# Reading an Interface: Mutants of a Small Binder Against an N-Acetyltransferase

The target is [Ribosomal protein uS5]-alanine N-acetyltransferase from Vibrionales, and the binder is a minibinder of 63 residues.

Target sequence: MLSKPLPCIVTKRTRIEILPASDANLMCAFYAENKAHLAPWSPLCDADYYTENYWRNELESALNEYREGTNFKFVALNHDHTKIVGVVNFTGVIRGVFNACFLGYAIDDNHQQKGLMTEMLTAVIAHMFEEEGLHRIMANYMPANIASERVLTKLNFEHEGYARDYLKIAGKWEDHVLTALINDNA

Starting binder sequence: MSAFEEIFRIFQYSPKNEDIRKLVKRRGISREELRKILRNILSSIPGMTDKNIDEYVDFLMSQ

Modelled complex:
Amino acid sequence: MLSKPLPCIVTKRTRIEILPASDANLMCAFYAENKAHLAPWSPLCDADYYTENYWRNELESALNEYREGTNFKFVALNHDHTKIVGVVNFTGVIRGVFNACFLGYAIDDNHQQKGLMTEMLTAVIAHMFEEEGLHRIMANYMPANIASERVLTKLNFEHEGYARDYLKIAGKWEDHVLTALINDNA
Amino acid sequence: MSAFEEIFRIFQYSPKNEDIRKLVKRRGISREELRKILRNILSSIPGMTDKNIDEYVDFLMSQ
Repeated sequence: MLSKPLPCIVTKRTRIEILPASDANLMCAFYAENKAHLAPWSPLCDADYYTENYWRNELESALNEYREGTNFKFVALNHDHTKIVGVVNFTGVIRGVFNACFLGYAIDDNHQQKGLMTEMLTAVIAHMFEEEGLHRIMANYMPANIASERVLTKLNFEHEGYARDYLKIAGKWEDHVLTALINDNA
Repeated sequence: MSAFEEIFRIFQYSPKNEDIRKLVKRRGISREELRKILRNILSSIPGMTDKNIDEYVDFLMSQ
């Protein structure tokens, strides 16, 4: 089969793509610049995570997974393509009777102003419902992460449960609120 | 139901490590298969690395 065409999802402030490995420096810069502000919400990472070589390899894998339809790891850039402002990942994509996936995301510290994450998620969620045909997207967040709670609420994610010691984040087992969004058209 | 579908269900409905351990033992899920499944489900989380997945697999299989 010929390769699945790469998406370009344009929003008011961003272009959202499957980032090629040749742009690994942009991803490396994003995580280096945002290390401190993301650390409370992320698993512990060693120094390798902050290298261009790590991101070249990860972006190669992400492109292959996109082409296979098994994972969708989007990168949001400013319009002049000089800076990553956020990432939006859909993984655990399962078809058939589940027709669902898990959502994770991160935003640049200097873009934690009103509306950018909601703007990005609105566009990529629409892509997943309309172009990929998913029925259900699950997003889980730590109770202390008020910013995520607000974004998911604005996007009409509904509370479905609470998982104690769901994941080890920043060296500590952390509870998560479990939410989901249902595709009204599927 | 495949091993992926069963682990997916556990993560969907208030997951507990003990439930995953029991499933791994009951189904005889190999380390390699468990790693692939967990990487698939958990890699949406920014900062979730292959090393983190390997450590979690080790944790689940060492008990």

The structures here are computed models, and every effect on binding is a prediction drawn from them, not a measurement.

The site on the target centers on strands carrying Asn89, Thr91, Ala100, Phe102 and Met138, with Ile94 in a loop beside them. To one side lie Tyr166, Leu167 and Trp173; to the other, loop residues Pro43 to Asp46 and the acidic helix residues Glu58 and Glu65. The binder covers this surface with helix 1, helix 3, helix 4 and the loops between. Each mutant below is compared with the running best, which at first is the starting design.

## 1. Ile41Met/Leu42Phe/Lys51Arg

Problem: In binder helix 3, Ile41 packs against the target's Phe102 and Leu42 against its Leu167. In helix 4, Lys51 forms a salt bridge with target Asp46. Could Ile41Met/Leu42Phe/Lys51Arg boost the binder's affinity for the target?

Solution: No, the mutant is predicted to bind less well, so the running best stays. Yet Met41 still meets Phe102, Phe42 adds Tyr166 to Leu167, and Arg51 keeps the salt bridge. The listed contacts don't account for the drop; crowding by the bulkier Phe42 is one possibility.

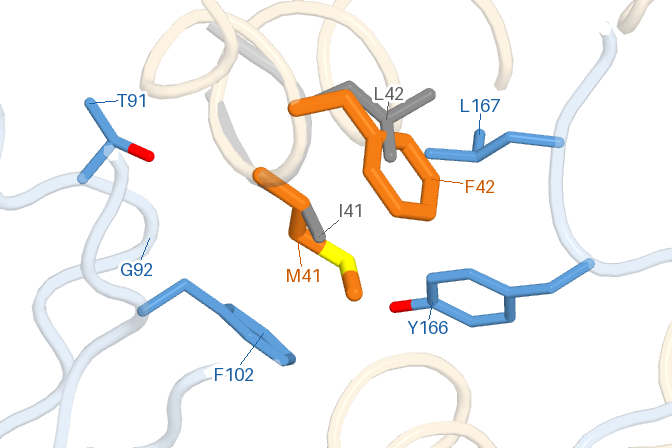
Close-up of Ile41Met and Leu42Phe near target residues Thr91, Gly92, Phe102, Tyr166 and Leu167, with the old side chains gray, the new ones orange and the target's blue. The close-ups each come from a single predicted structure, whose polar contacts are dashed; a bond that most other predictions lack is treated as absent in the text.

## 2. Phe8Leu/Asn52Tyr

Problem: Phe8, in binder helix 1, packs on target Ile94, Phe98, Ala100, Phe102 and Met138. Asn52, in helix 4, hydrogen-bonds through its side chain to the backbone of target Leu44. Hey, Phe8Leu/Asn52Tyr: good idea or bad idea for binding?

Solution: Neither, really. Predicted binding holds steady, and the running best is unchanged. The smaller Leu8 keeps Ile94 and Phe102 and gains Gly92, but loses the rest. Tyr52 turns to target Pro43 and Lys168, while the binder's Lys51 loses its salt bridge. Gains and losses may simply offset.

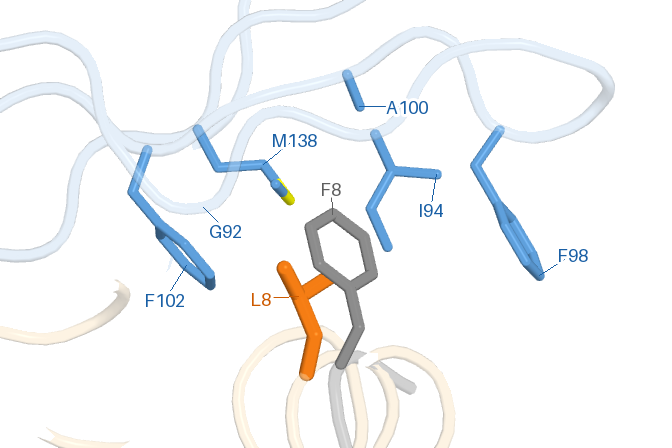
Close-up of Phe8Leu with target residues Gly92, Ile94, Phe98, Ala100, Phe102 and Met138.

## 3. Leu42Ala/Ser44Thr/Ile45Thr

Problem: Leu42 packs on target Leu167, and Ile45, in the loop after helix 3, on Pro43 and Leu167. Between them, Ser44 hydrogen-bonds to Asn89 and Thr91 of the target's strands. If Leu42Ala/Ser44Thr/Ile45Thr were made, would you call the result a stronger or weaker binder?

Solution: Weaker, by a large predicted margin; the substitutions are dropped. Ala42 reaches nothing on the target, and Thr45 keeps only Pro43. Thr44 adds Phe102 but loses its backbone bond to Thr91, keeping the side-chain one. The likeliest reason is lost nonpolar contact at Leu167, though the three changes can't be separated.

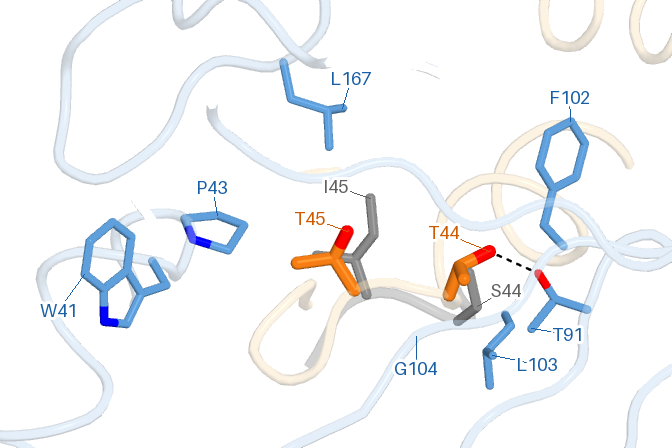
Close-up of Ser44Thr and Ile45Thr with target residues Trp41, Pro43, Thr91, Phe102, Leu103, Gly104 and Leu167.

## 4. Pro15Ile/Asn40His/Thr49Ala

Problem: Pro15, in the loop after helix 1, packs on target Ala163 and Tyr166. Asn40, in helix 3, hydrogen-bonds to Thr91 and Gly92, and Thr49, in a loop, touches Tyr49. Could Pro15Ile/Asn40His/Thr49Ala boost the binder's hold on the target?

Solution: No, predicted binding falls sharply, and the running best stays. Ile15 loses Ala163. His40 keeps its backbone bonds but swaps the side-chain bond to Gly92's backbone for packing on Thr70 and Gly92. Ala49 still meets Tyr49. The lost polar bond may contribute, but so may Ile15.

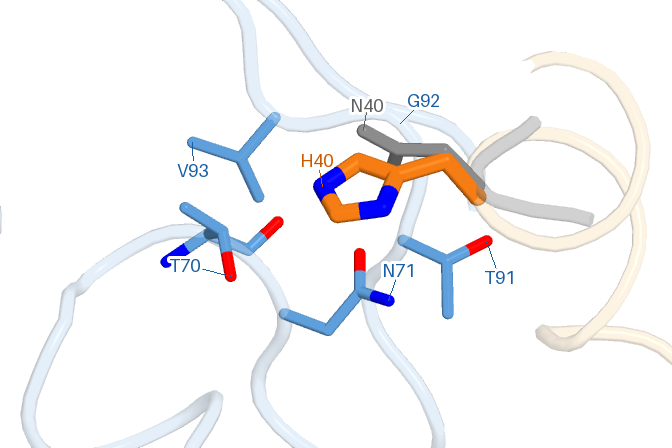
Close-up of Asn40His with target residues Thr70, Asn71, Thr91, Gly92 and Val93.

## 5. Phe11Met/Asn17Phe

Problem: Phe11, in helix 1, packs on target Phe102 and Tyr166. Asn17, in the short helix 2, only grazes Trp173. Hey, Phe11Met/Asn17Phe: good idea or bad idea for binding?

Solution: Good idea; predicted affinity rises, and both substitutions are carried forward as the new running best. Met11 keeps Tyr166 but gives up Phe102, while Phe17 now packs on target Asp165 and Trp173. An aromatic ring beside Trp173 plausibly helps, though the pair was tested only together.

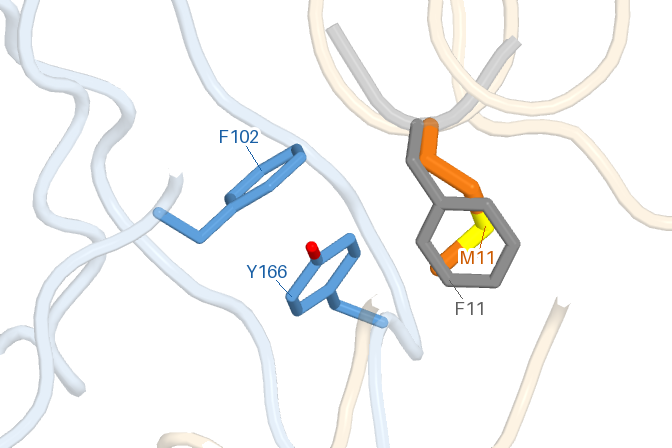
Close-up of Phe11Met with target residues Phe102 and Tyr166.

## 6. Phe8Asn/Pro15Lys/Asn40Asp

Problem: Phe8 fills the nonpolar patch from Ile94 to Met138. Pro15 now packs on target Leu178 as well as Ala163 and Tyr166, and Asn40 bonds to Thr91 and Gly92. If Phe8Asn/Pro15Lys/Asn40Asp were made, would you call the result a stronger or weaker binder?

Solution: Much weaker, by prediction, so none of it is kept. Asn8 only brushes Phe102, Lys15 touches nothing on the target, and Asp40 loses the side-chain bond to Gly92's backbone. Polar and charged groups probably make poor replacements for nonpolar ones against these greasy surfaces.

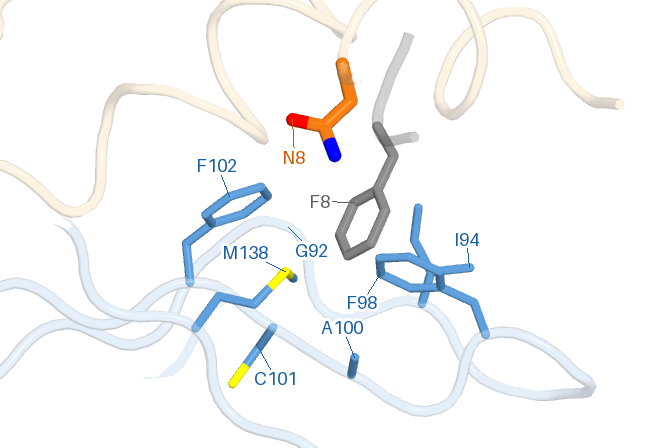
Close-up of Phe8Asn with target residues Gly92, Ile94, Phe98, Ala100, Cys101, Phe102 and Met138.

## 7. Arg9Met/Tyr13Phe/Tyr56Phe

Problem: Arg9, in helix 1, packs on target Phe98. Its neighbor Tyr13 sits at the edge of Arg136 and Glu160, and Tyr56, in helix 4, packs on Trp173. Could Arg9Met/Tyr13Phe/Tyr56Phe boost binding to the target?

Solution: No, predicted binding stays level, and the running best is kept. All three new side chains meet the same target residues as the old. Tyr13 and Tyr56 lose only a hydroxyl each, and neither hydroxyl was bonded to the target, which fits the small effect.

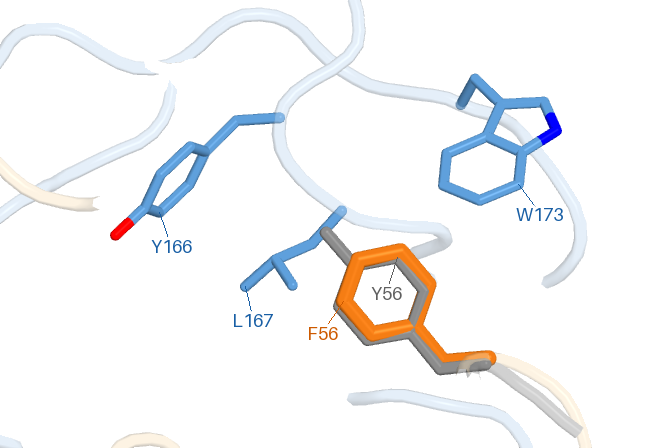
Close-up of Tyr56Phe with target residues Tyr166, Leu167 and Trp173.

## 8. Pro15Tyr/Phe17His/Leu42Ala

Problem: Pro15 packs on target Ala163, Tyr166 and Leu178; Phe17, carried forward earlier, on Asp165 and Trp173; Leu42 on Leu167. Hey, Pro15Tyr/Phe17His/Leu42Ala: good idea or bad idea for binding?

Solution: Bad idea; predicted binding drops a long way, and the running best stands. Tyr15 meets the same three residues, and His17 keeps Trp173 while bonding to Asp165's backbone. Ala42, however, reaches nothing. The empty space facing Leu167 is a likely contributor, as in the earlier mutant with Ala42.

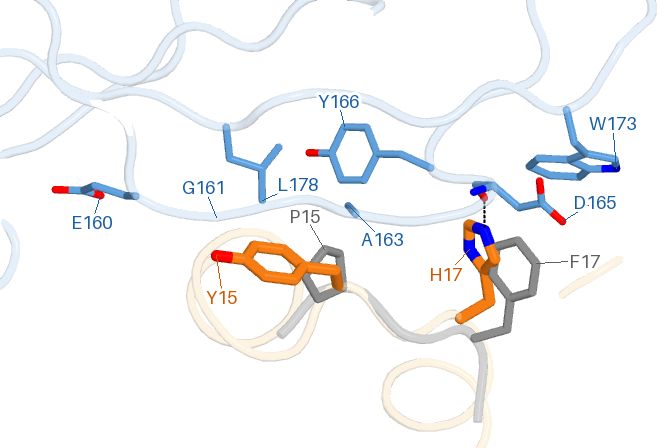
Close-up of Pro15Tyr and Phe17His with target residues Glu160, Gly161, Ala163, Asp165, Tyr166, Trp173 and Leu178.

## 9. Gln12Phe/Ser44Glu/Gly47Lys

Problem: Gln12, in helix 1, packs on target Met138. Ser44 bonds to Asn89 and Thr91, and loop residue Gly47 makes a backbone hydrogen bond to Tyr49. If Gln12Phe/Ser44Glu/Gly47Lys were made, would the result be a stronger or weaker binder?

Solution: Far weaker, by prediction, and the running best remains. Phe12 adds Arg136, and Lys47 adds Ser42 and Tyr50. Glu44 keeps a side-chain bond to Thr91 but loses its backbone bonds to Asn89 and Thr91. A larger, charged side chain probably fits poorly where small Ser44 sat.

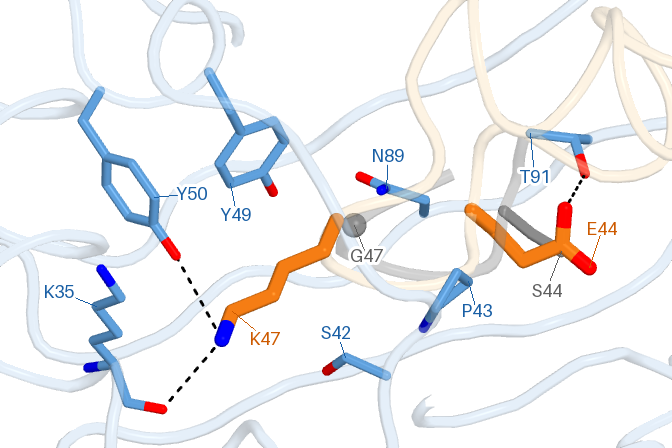
Close-up of Ser44Glu and Gly47Lys with target residues Lys35, Ser42, Pro43, Tyr49, Tyr50, Asn89 and Thr91.

## 10. Arg9Ile/Gln12Phe/Phe17Leu

Problem: Arg9 packs on target Phe98, Gln12 on Met138, and Phe17 on Asp165 and Trp173. Could Arg9Ile/Gln12Phe/Phe17Leu boost the binder's affinity?

Solution: No, predicted affinity goes down, and the running best stays. Ile9 still meets Phe98, and Phe12 spreads over Ala100, Cys101, Phe102 and Met138. Leu17 loses Trp173 and just grazes Asp165. Losing the aromatic ring near Trp173 may outweigh the added contacts.

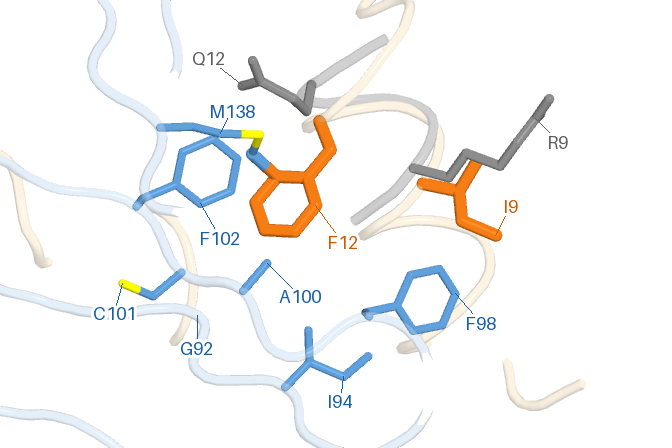
Close-up of Gln12Phe and Arg9Ile with target residues Gly92, Ile94, Phe98, Ala100, Cys101, Phe102 and Met138.

## 11. Phe8Tyr/Tyr13Phe/Ser44Val

Problem: Phe8 packs across target Ile94, Phe98, Ala100, Phe102 and Met138. Tyr13 lies at the edge of Arg136 and Glu160, and Ser44 bonds to Asn89 and Thr91. Hey, Phe8Tyr/Tyr13Phe/Ser44Val: good idea or bad idea for binding?

Solution: Bad idea; predicted binding drops, and the running best is unchanged. Tyr8 gains side-chain bonds to the backbones of Gly92, Ala100 and Cys101. Val44 packs on Phe102 too, but loses both of its bonds to Thr91. Having no polar group in its side chain is a plausible weakness of Val44.

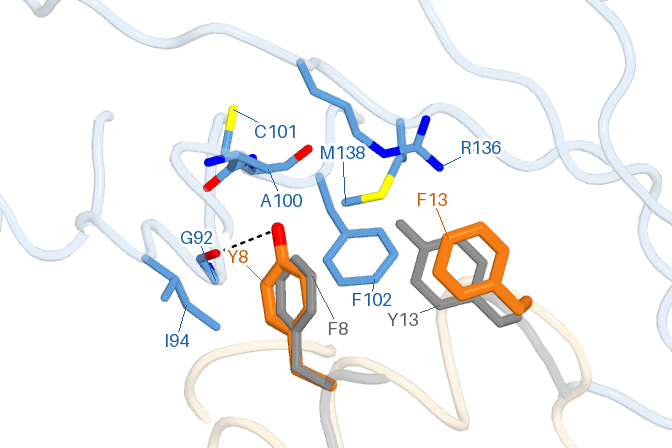
Close-up of Phe8Tyr and Tyr13Phe with target residues Gly92, Ile94, Ala100, Cys101, Phe102, Arg136 and Met138.

## 12. Pro15Ile/Lys51Asn/Phe59Pro

Problem: Pro15 packs on target Ala163, Tyr166 and Leu178. In helix 4, Lys51 lies at the margin of Asp46, and Phe59 packs on Trp173. If Pro15Ile/Lys51Asn/Phe59Pro were made, would you call the result a stronger or weaker binder?

Solution: Weaker, and by a wide predicted margin, so the running best holds. Ile15 keeps only Tyr166. Asn51 gains a hydrogen bond to Asp46, but Pro59 touches nothing. Proline tends to disrupt helices, so Pro59 may cost shape as well as contact.

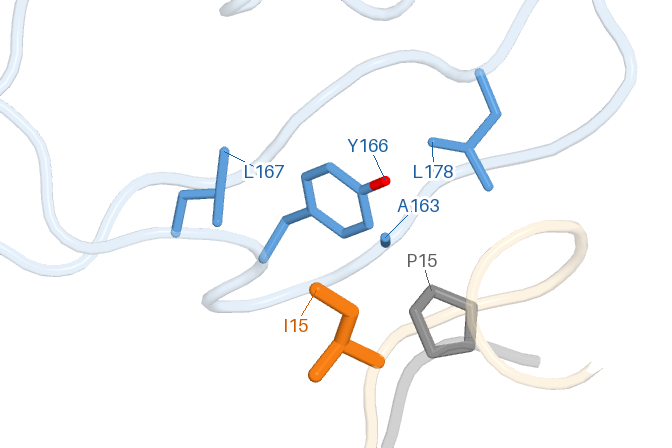
Close-up of Pro15Ile with target residues Ala163, Tyr166, Leu167 and Leu178.

## 13. Phe4Glu/Ser44Ala/Phe59Trp

Problem: Phe4, near the start of helix 1, packs on target Gly92 and Ile94. Ser44 bonds to Asn89 and Thr91, and Phe59 packs on Trp173. Could Phe4Glu/Ser44Ala/Phe59Trp boost binding?

Solution: No, predicted binding stays level, and the running best is kept. Glu4 still meets Ile94. Ala44 loses the side-chain bond to Thr91 but keeps its backbone bonds and packing, and Trp59 stays on Trp173. Each replacement preserves much of the old contact, which may be why little changes.

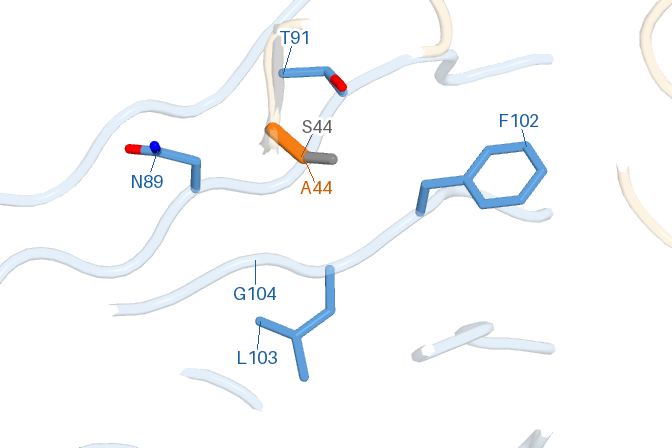
Close-up of Ser44Ala with target residues Asn89, Thr91, Phe102, Leu103 and Gly104.

## 14. Gln12Leu/Phe17Val/Phe59Ile

Problem: Gln12 packs on target Met138, Phe17 on Asp165 and Trp173, and Phe59 on Trp173. Hey, Gln12Leu/Phe17Val/Phe59Ile: good idea or bad idea for binding?

Solution: Bad idea; predicted binding falls steeply, and the running best stays. Leu12 keeps Met138 and Ile59 keeps Trp173, but Val17 reaches nothing. Two aromatic rings near Trp173 are replaced by smaller aliphatic groups, a likely but unisolated cause.

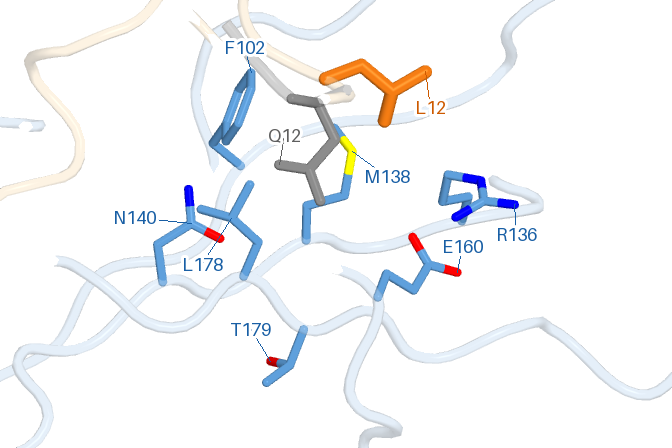
Close-up of Gln12Leu with target residues Phe102, Arg136, Met138, Asn140, Glu160, Leu178 and Thr179.

## 15. Phe8Tyr/Met11Phe

Problem: Phe8 packs on the patch from Ile94 to Met138, and Met11, carried forward earlier, on target Tyr166. The second substitution restores the starting residue. If Phe8Tyr/Met11Phe were made, would the result be a stronger or weaker binder?

Solution: Neither; it is predicted to be comparable to before, and the running best stands. Tyr8 bonds to the backbones of Gly92, Ala100 and Cys101, and Phe11 still meets Tyr166. Contacts from the binder's Phe4 to Gly92 and Glu5 to Ile94 disappear, perhaps canceling the gains.

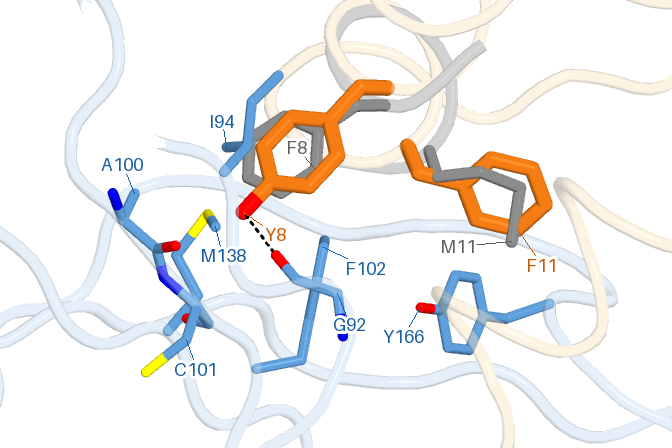
Close-up of Phe8Tyr and Met11Phe with target residues Gly92, Ile94, Ala100, Cys101, Phe102, Met138 and Tyr166.

## 16. Phe4Met/Phe8Met/Tyr56Phe

Problem: Phe4 packs on target Gly92 and Ile94, Phe8 on the patch from Ile94 to Met138, and Tyr56 on Trp173. Could Phe4Met/Phe8Met/Tyr56Phe boost the binder's affinity for the target?

Solution: Yes, predicted affinity rises, and all three substitutions join the running best. Met4 keeps Ile94; Met8 holds Gly92, Ile94, Phe98 and Phe102; Phe56 stays on Trp173. Nearby, the binder's Gln12 and Tyr13 now hydrogen-bond to target Glu160. Flexible methionines may settle well on this nonpolar patch, but no single change earns the credit.

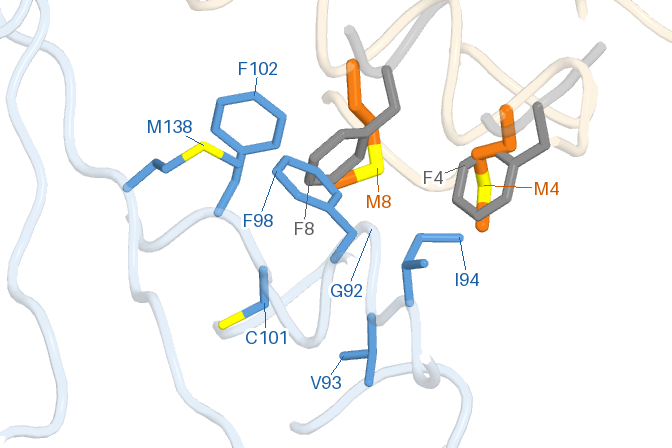
Close-up of Phe8Met and Phe4Met with target residues Gly92, Val93, Ile94, Phe98, Cys101, Phe102 and Met138.

## 17. Glu5Arg/Ile41Pro/Phe59Val

Problem: Glu5, in helix 1, packs on target Ile94 and Phe98. Ile41, in helix 3, packs on Phe102 and makes a backbone bond to Thr91, and Phe59 packs on Trp173. Hey, Glu5Arg/Ile41Pro/Phe59Val: good idea or bad idea for binding?

Solution: Bad idea; predicted binding drops heavily, and the running best stays. Arg5 bonds to Arg95's backbone but loses Ile94. Pro41 keeps its contacts and adds Gly92, Val59 only skims Trp173, and the bonds to Glu160 vanish. A proline within helix 3 may strain the fold.

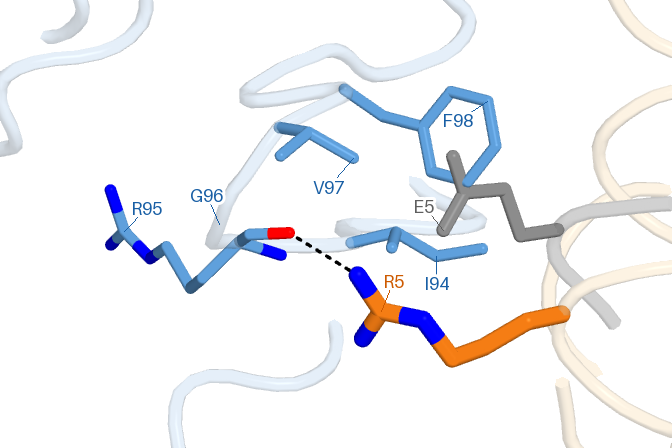
Close-up of Glu5Arg with target residues Ile94, Arg95, Gly96, Val97 and Phe98.

## 18. Glu5Leu/Ile45Ala/Phe59Tyr

Problem: Glu5 packs on target Ile94 and Phe98, loop residue Ile45 on Pro43, and Phe59 on Trp173. If Glu5Leu/Ile45Ala/Phe59Tyr were made, would you call the result a stronger or weaker binder?

Solution: Much weaker, by prediction, and the running best is unchanged. Leu5 keeps both of its contacts, but Ala45 and Tyr59 reach nothing on the target, and Tyr13 loses its bond to Glu160. Ala45 is probably too short to replace Ile45's nonpolar contact.

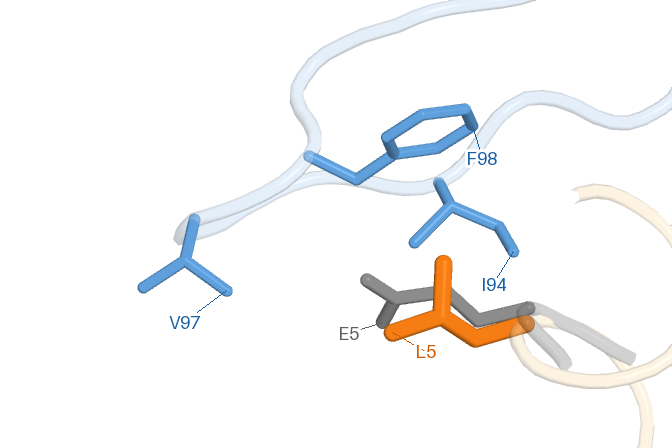
Close-up of Glu5Leu with target residues Ile94, Val97 and Phe98.

## The overall best

The best design is the mutant from problem 16. It carries Phe4Met/Phe8Met/Phe11Met/Asn17Phe/Tyr56Phe relative to the start and is predicted to bind far better than the starting design.

Final binder sequence: MSAMEEIMRIMQYSPKFEDIRKLVKRRGISREELRKILRNILSSIPGMTDKNIDEFVDFLMSQ

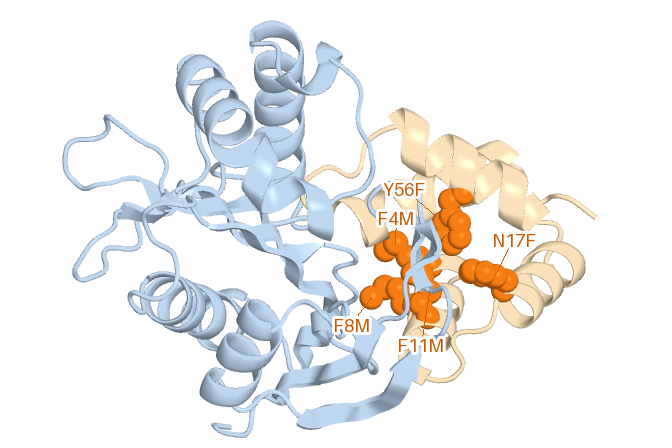
The whole final complex, with the target pale blue, the binder pale orange and the side chains that differ from the start shown as orange spheres.

## What this target wants from a binder

The predictions favor a nonpolar helix 1 face against Ile94, Phe98 and Phe102. Methionine at positions 4 and 8 belongs to the best design, while leucine or tyrosine at 8 can hold level in some combinations. Asparagine there came with a large predicted loss, though alongside other changes.

Near Trp173, they favor aromatic residues at 17, 56 and 59. Smaller aliphatic groups at 17 and 59 always accompanied predicted losses; at 59, tryptophan held level but tyrosine did not. Leu42 and Ile45 look worth keeping as nonpolar contacts, and Pro15 had no successful replacement.

Position 44 seems to need a small residue that keeps its backbone bonds to Asn89 and Thr91: serine or alanine, rather than threonine, valine or glutamate. Asn40, bonded to Thr91 and Gly92, is also best left alone, as is Gln12, whose nonpolar replacements all came with predicted losses.

What to avoid, then, is polar or charged groups against the nonpolar patches, shortened side chains at Leu167 and Pro43, and proline inside the helices. These substitutions were tested in groups, so each lesson is a strong hint at best, not an isolated effect.